# Nanobody design against a Prevotellaceae AraC family transcriptional regulator

Target sequence, possibly a single domain of the regulator: MEKDSNEKKAPAYLTKISSETFDKLKEQLLQLMVVEKKYRDRHFTAKKLAEALHTNTRYVSIVLNVRYHLNYSQFVNRLRIEEAMALLADKRYAGLRMDEISDMVGFANRQSFYRAFQLYTGVTPRQYQANYIQP

Starting nanobody (VHH): QVQLVESGGGLVQPGGSLRLSCAASGFTFRFSVMSWVRQAPGEGFEWVSSIGVGGNTYDGDSAKGRFTTSRDDAKNTLYLQMSNLQPEDTGVYYCATGGSFGIPELFKSWGQGTQVTVSS

Predicted starting complex, target first:
């Protein structure tokens, strides 16, 4: 028999929301964060996301934890790093400083950008860029 | 064009082991974050693991303690060594790249997948 909808079984505290509600919130969350790129706004908090989805931060946390095993900051930072990787590989942006790339993708400062980038890719932004800009 | 071709799937008894391979071409493999994703029958995609450019591995809950992800950059090949397989591990296993690990909806390129069936 299928598990709860098309997700693996949720922890006991999460069984109080329907699979239909969960899937709807997930799709709306991805629309805002991935398609509309709200991660670029460093002031776009979990609370603002919940408000935009007409729900609460608990339900936002449930979706992120159950589907992705991430908290809000981790989820947002992964989206930011994915875009940063694309910018660093693009010769059109080769003249930008690391703090400018950091700001474009929504990090508050260069140190947070470097820390997240290394955590998620295993290399520094400069090491990553060197693979695409220099022979 | 990006190509990802998985192999090594098959039928195995509970407690058994399999090693999956993903042959990659059409992009610079050594500069890419590579991921394994699986889909059980009638289920959505579940992120299994990723391996970064620097060789760091990142495991989803299903992989911790049982699966080991590795890469051979000279051969453009991604590997998944699976051990102590259980019926719940049954599904199609995909190799993917081009997105943020842990978020399968973002992966840009996927292989065709290889079937893993764990049954007594």
């Amino acid at each position: 028999m299928e598990k709860d909808s098309n997700e693996k079984k949720a922890p006991a505290y999460l069984t109080k929301i329907s699979s239909e509600t969960f899937d709807k919130l997930k799709e709306q969350l991805l629309q805002l964060m991935v398609v509309e790129k709200k991660y670029r706004d460093r002031h776009f908090t979990a609370k603002k996301l919940a408000e935009a989805l007409h729900t609460n931060t608990r339900y936002v946390s449930i979706v992120l934890n159950v589907r992705y095993h991430l908290n809000y900051s981790q989820f947002v930072n992964r989206l930011r790093i994915e875009e940063a990787m694309a910018l660093l590989a693009d010769k059109r942006y080769a003249g930008l400083r690391m703090d400018e790339i950091s700001d474009m993708v929504g990090f508050a400062n260069r140190q947070s950008f470097y820390r997240a980038f290394q955590l998620y890719t295993g290399v520094t932004p400069r090491q990553y860029q060197a693979n695409y800009i220099q022979p | 064009q990006v190509q990802l071709v998985e192999s090594g799937g098959g039928l195995v008894q509970p407690g058994g082991s399999l090693r999956l391979s993903c042959a990659a071409s059409g992009f610079t493999f050594r500069f890419s974050v590579m991921s394994w994703v699986r889909q059980a029958p009638g289920e959505g995609f579940e992120w299994v693991s990723s391996i970064g450019v620097g060789g760091n591995t990142y495991d989803g809950d299903s992989a911790k303690g049982r699966f080991t992800t590795s890469r051979d950059d000279a051969k453009n090949t991604l590997y998944l060594q699976m051990s102590n397989l259980q019926p719940e591990d049954t599904g199609v296993y995909y190799c993917a790249t081009g997105g943020s690990f842990g978020i399968p909806e973002l992966f840009k390129s996927w292989g065709q997948g290889t079937q893993v069936t764990v049954s007594s």

The site is mostly helical. On the target, K26, L30, R67, Y68, F75 and R78 face the binder's CDR3, the helix end and loop from L119 to V123 face CDR2, and M85, N131 and Y132 face CDR1. Numbering runs sequentially along each chain, not by an antibody scheme.

All structures and outcomes here are computed, and none has been checked by experiment. Each variant is compared with the parent sequence, the best design up to that point, and mutations are always in the binder.

1. F31->R in CDR1 is predicted to be harmless, with no real gain. Arginine lies against target N131 and Y132 as phenylalanine does, adding hydrogen bonds to the N131 backbone and, through its own backbone, to target Y128. An aromatic ring seems unnecessary here. The parent sequence stays unchanged.

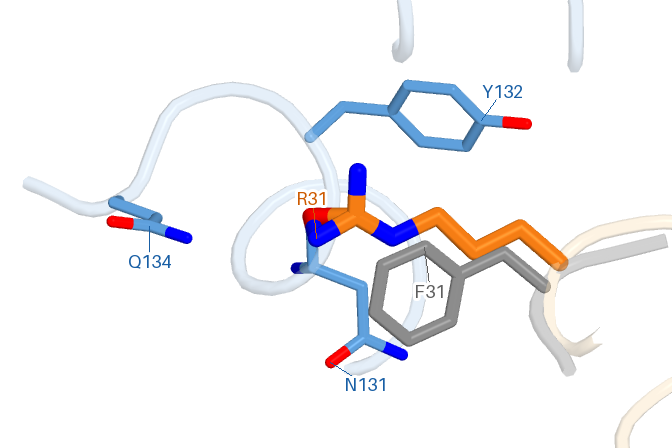
F31->R near target N131 and Y132, with the old side chain gray, the new one orange and target residues blue. Here and below, any dashes link polar atoms that lie close in one sampled model; the discussion ignores those that don't recur across predictions.

2. F31->L/G54->S comes out level in the prediction and is not kept. Leucine preserves the packing against target N131 and Y132. In CDR2, where glycine only grazes the target loop, serine hydrogen-bonds to the backbone of G122. A small side chain apparently fits, though the pair brings no net benefit.

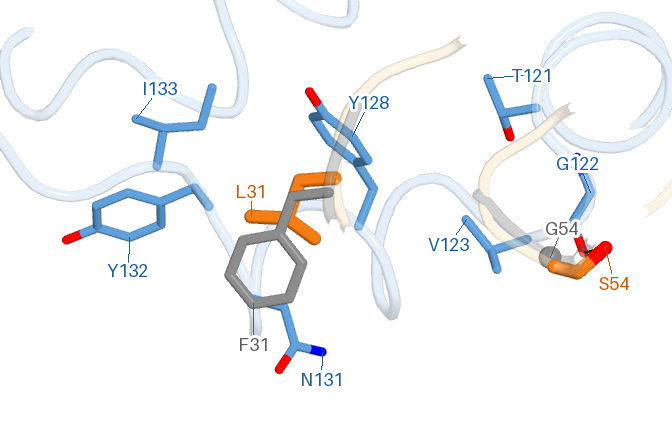
F31->L/G54->S with target G122, Y128, N131 and Y132.

3. V33->I/S100->T is a better predicted binder and becomes the parent sequence. In CDR1, isoleucine retains valine's contact with target M85. In CDR3, threonine gives up serine's hydrogen bond to the target R78 backbone but packs against L79 and E82 as well as R78. Binder D61 loses a hydrogen bond to target H69. Each mutation adds a methyl group, so fuller packing is a plausible cause, though neither can be credited alone.

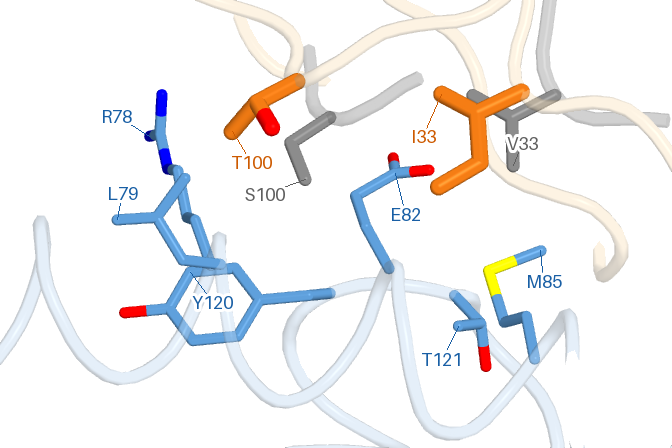
V33->I/S100->T with target R78, L79, E82 and M85.

4. G99->E in CDR3 is strongly disfavored by the calculation. Glycine scarcely reaches target E82, whereas glutamate presses a negative charge against it, and binder T100 loses contact with target L79. Repulsion between the carboxylates is the likely cost, perhaps with some crowding.

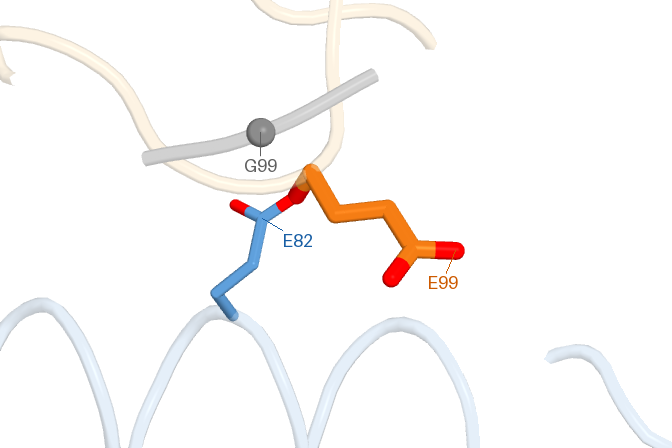
G99->E beside target E82.

5. F107->W in CDR3 comes out far behind in the prediction. Neither ring makes a lasting contact with the target, yet the binder shifts position. Its I103 and L106 meet target L79 in place of T100, and its E105 loses the salt bridge to target K26. The larger ring may act indirectly by reshaping the loop.

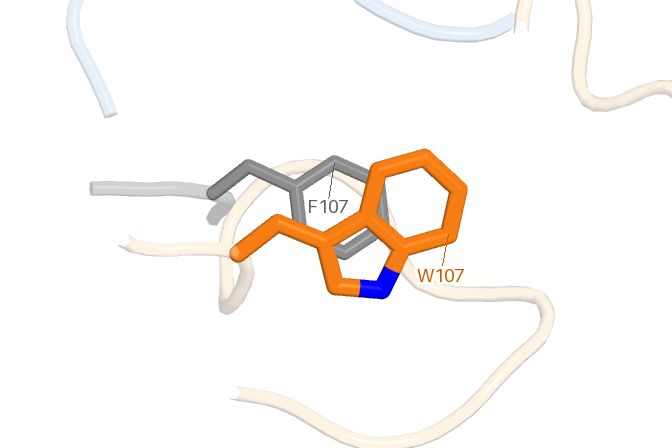
F107->W, with no target residue near enough to draw.

6. R30->S in CDR1 is predicted to be tolerated, leaving the design about where it was. Arginine only brushes target N131 and serine has no consistent partner, which suggests that this side chain contributes little. The parent sequence keeps R30.

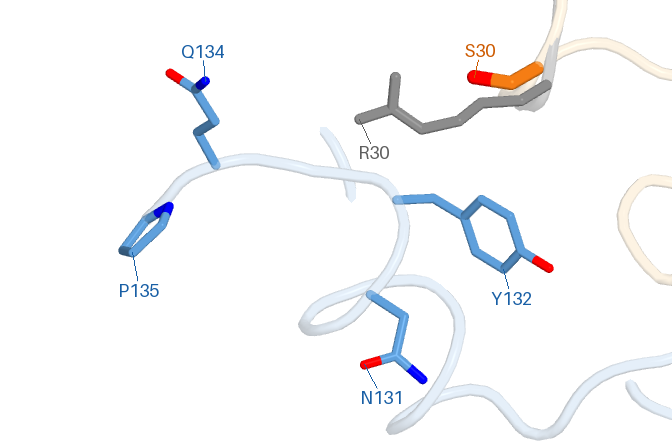
R30->S near target N131, Y132, Q134 and P135.

7. Y58->H in CDR2 is predicted to be advantageous and is carried forward. Like tyrosine, histidine hydrogen-bonds to the backbone of target L119 and Y120 and rests against Y120, but it no longer packs against L119. A smaller polar ring may suit this helix end, although the contacts do not clearly explain the gain.

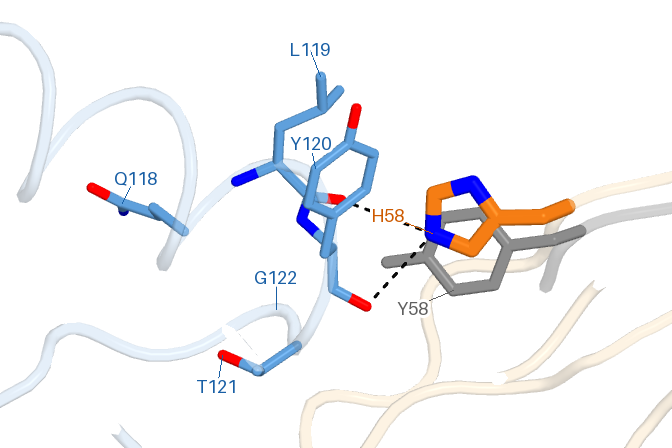
Y58->H alongside target Q118 through G122.

8. N56->M in CDR2 gives a much poorer predicted binder. Asparagine hydrogen-bonds to the backbone of target L119, Y120 and G122, while methionine merely skims L119. Binder H58 also loses its bond to target Y120. A helix end exposes backbone groups that need polar partners, a role that probably suits the short amide far better.

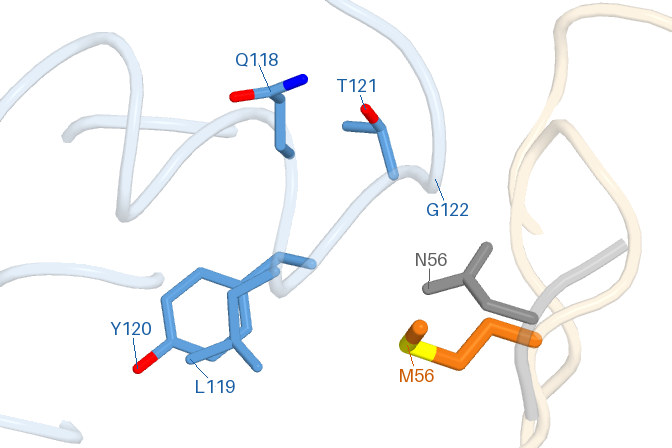
N56->M with target L119, Y120 and G122.

9. E105->I in CDR3 is predicted to be harmful. Glutamate forms salt bridges with target K26 and R67, hydrogen-bonds to Y68 and packs against L30 and Y68. Isoleucine keeps only a faint touch on L30 and Y68, and binder framework residue F45 loses its backbone bond to target R67. Despite its hydrophobic members, this patch appears to want a negative charge.

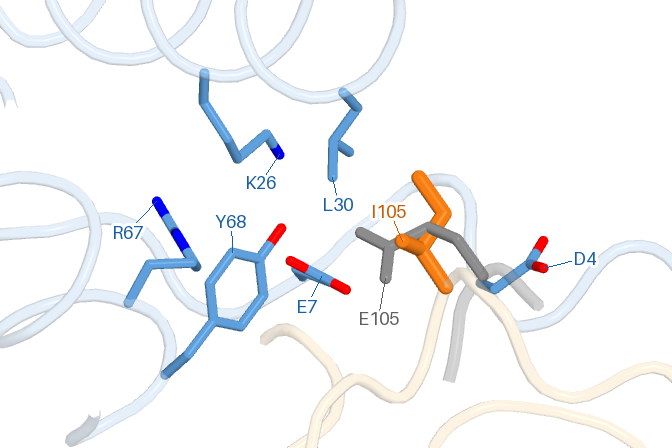
E105->I among target K26, L30, R67 and Y68.

10. V53->R/H58->W, both in CDR2, falls far behind in the prediction. Arginine reaches target N131 but gives up valine's backbone pairing with T121 and packing against Y128. Tryptophan lies on target Y120 and T121 without histidine's hydrogen bonds. Binder G54 and N56 lose bonds too, so one or both bulky residues probably push CDR2 out of alignment.

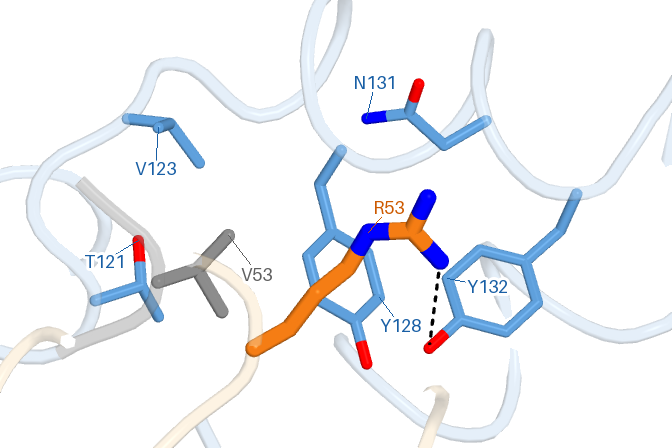
V53->R with target T121, V123, Y128 and N131.

11. F101->L in CDR3 is favored by the calculation and joins the parent sequence. Leucine keeps the packing against target R78 and Y120, and its backbone now hydrogen-bonds to Y120 as well as R78. Binder T100 also picks up contact with target E82. The smaller side chain may let the main chain settle closer.

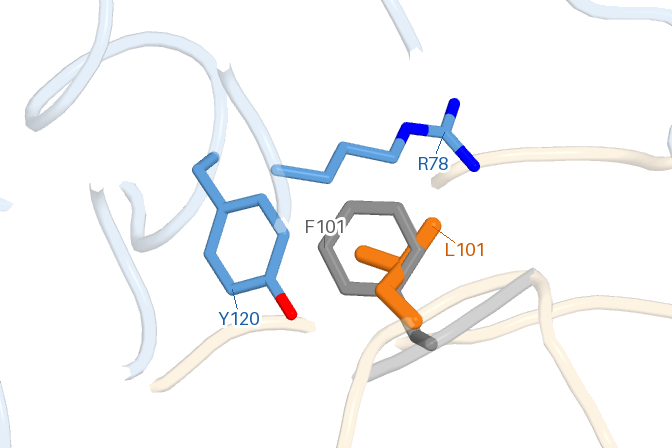
F101->L with target R78 and Y120.

12. T100->R/L101->E is predicted to be very damaging. Glutamate gains a salt bridge with target R78 but loses leucine's packing and hydrogen bond with Y120, and arginine lacks threonine's contact with R78. Binder I33, N56 and H58 also lose interactions with target Y120. The new charge pair seemingly cannot repay the disruption around that tyrosine, though either mutation could be responsible.

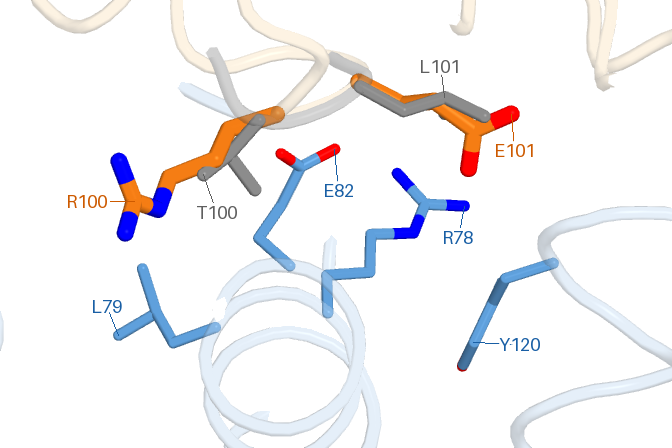
T100->R/L101->E with target R78, L79, E82 and Y120.

13. G52->A/G102->N is a far poorer predicted binder. Both glycines touch the target only lightly. Alanine in CDR2 now packs against target T121, and asparagine in CDR3 hydrogen-bonds to target R78 and the Y68 backbone. However, binder V53 loses its backbone pairing with target T121, and binder N56 its bonds to target L119 and Y120. Added bulk at either position may displace CDR2.

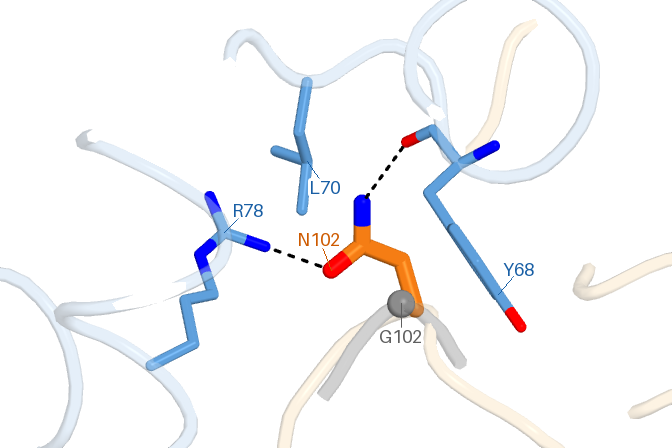
G102->N near target Y68, L70 and R78.

14. G54->L in CDR2 is heavily disfavored by the calculation. In the current parent sequence, glycine makes a backbone-to-backbone hydrogen bond with target T121. Leucine trades it for packing against G122 and V123, while binder N56 loses its bond to target G122. Since serine is tolerated in variant 2, size is a likelier problem than the loss of glycine itself.

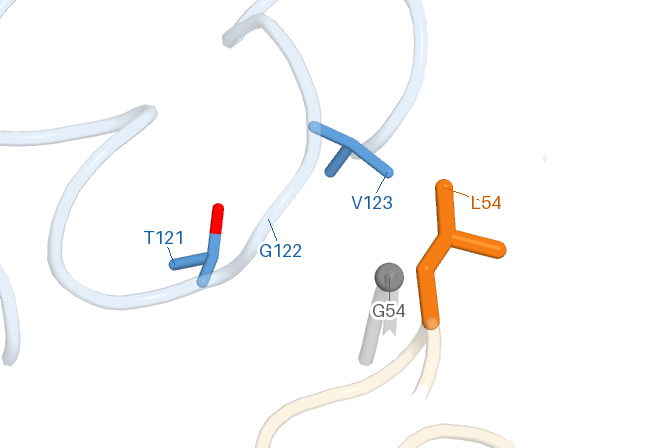
G54->L beside target T121, G122 and V123.

15. V53->I/L101->Y ends up far behind in the prediction. Isoleucine reproduces valine's contacts. Tyrosine still lies against target R78 and Y120, but the backbone hydrogen bonds to them disappear, and binder H58 loses its hold on Y120. This points toward crowding at position 101, although the pair leaves the cause unresolved.

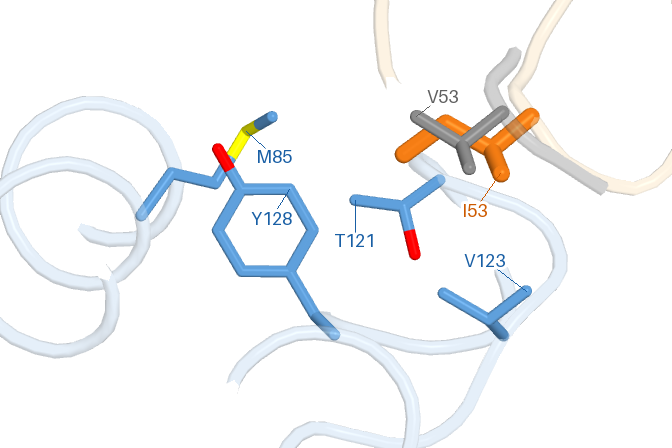
V53->I with target M85, T121, V123 and Y128.

16. G54->P/L101->I is a poorer predicted binder. Isoleucine keeps leucine's backbone hydrogen bonds but stops packing against target R78. Proline has no stable target contact, and both it and neighboring V53 lose the backbone pairing with target T121. Proline's rigidity and missing amide hydrogen could explain this, but isoleucine may share the cost.

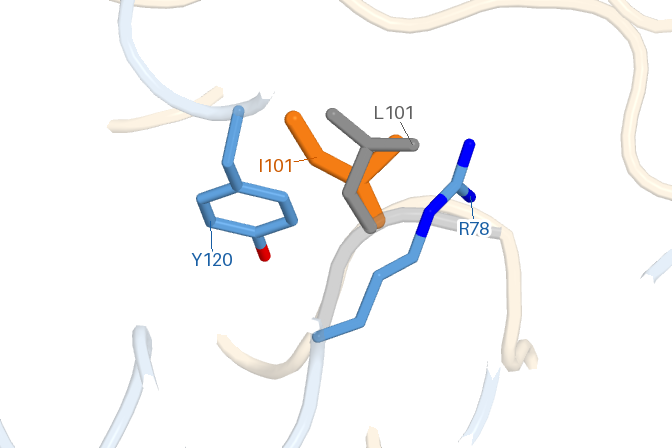
L101->I with target R78 and Y120.

17. G102->S in CDR3 is disfavored by the calculation. Where glycine just grazes target Y68 and R78, serine hydrogen-bonds to R78, while binder T100 slips off target L79. As in variant 13, a new bond here accompanies a worse result, suggesting that the loop needs glycine's compactness or backbone freedom.

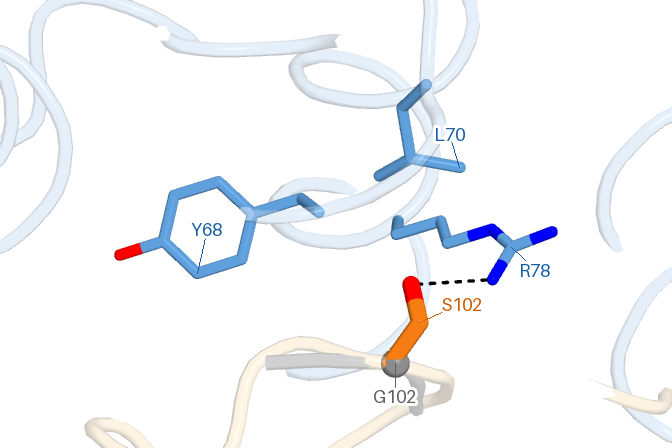
G102->S near target Y68, L70 and R78.

18. I103->P in CDR3 is predicted to be severely harmful. Proline contacts target Y68 and F75 just as isoleucine does, but target Y120 loses its packing with binder I33 and its hydrogen bonds with binder H58 and L101. The constrained backbone probably distorts the loop, with effects well beyond the mutated position.

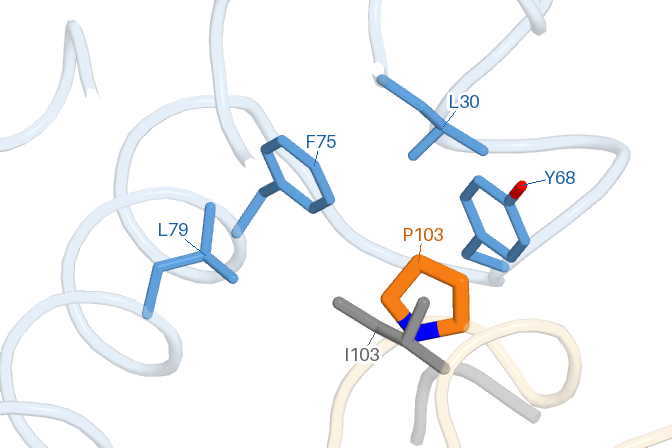
I103->P among target L30, Y68, F75 and L79.

The best design overall is variant 11, which carries V33->I/Y58->H/S100->T/F101->L. It is a far better predicted binder than the starting nanobody, and its interface is modelled with confidence.

Final sequence: QVQLVESGGGLVQPGGSLRLSCAASGFTFRFSIMSWVRQAPGEGFEWVSSIGVGGNTHDGDSAKGRFTTSRDDAKNTLYLQMSNLQPEDTGVYYCATGGTLGIPELFKSWGQGTQVTVSS

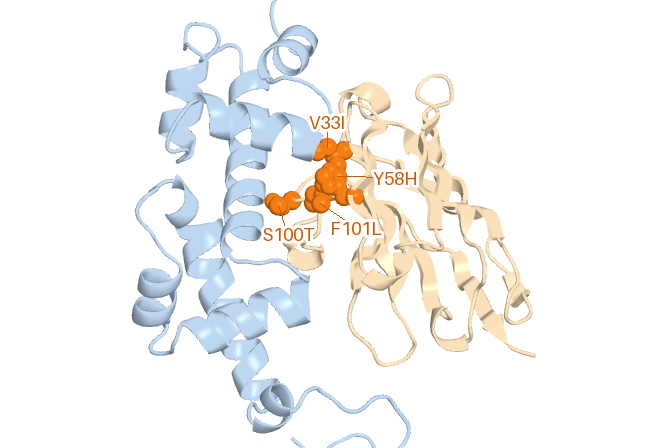
The final complex, with the target pale blue, the binder pale orange and side chains that differ from the start as orange spheres.

Against this target, the predictions favor a CDR2 that hydrogen-bonds to the target backbone from L119 to G122. The binder does this through the main chain of V53 and G54 and the compact polar side chains of N56 and H58. Beside them, the calculation prefers moderately sized packing residues, with binder I33, T100 and L101 together covering target R78, L79, E82, M85 and Y120. Many of the largest predicted setbacks involve lost interactions with Y120.

The rest of CDR3 offers hydrophobic I103, P104 and L106 to the surface formed by target V34, Y68 and F75, and the predictions favor an acidic residue at binder position 105, facing target K26 and R67. Binder positions 30 and 31 appear permissive. The changes to avoid in the binder are a negative charge at 99, bulky replacements in CDR2, large rings at 101, tryptophan at 107, a side chain at 102, and proline at 103 or probably 54. In these predictions, a new contact seldom makes up for disturbing the backbone hydrogen bonds already in place.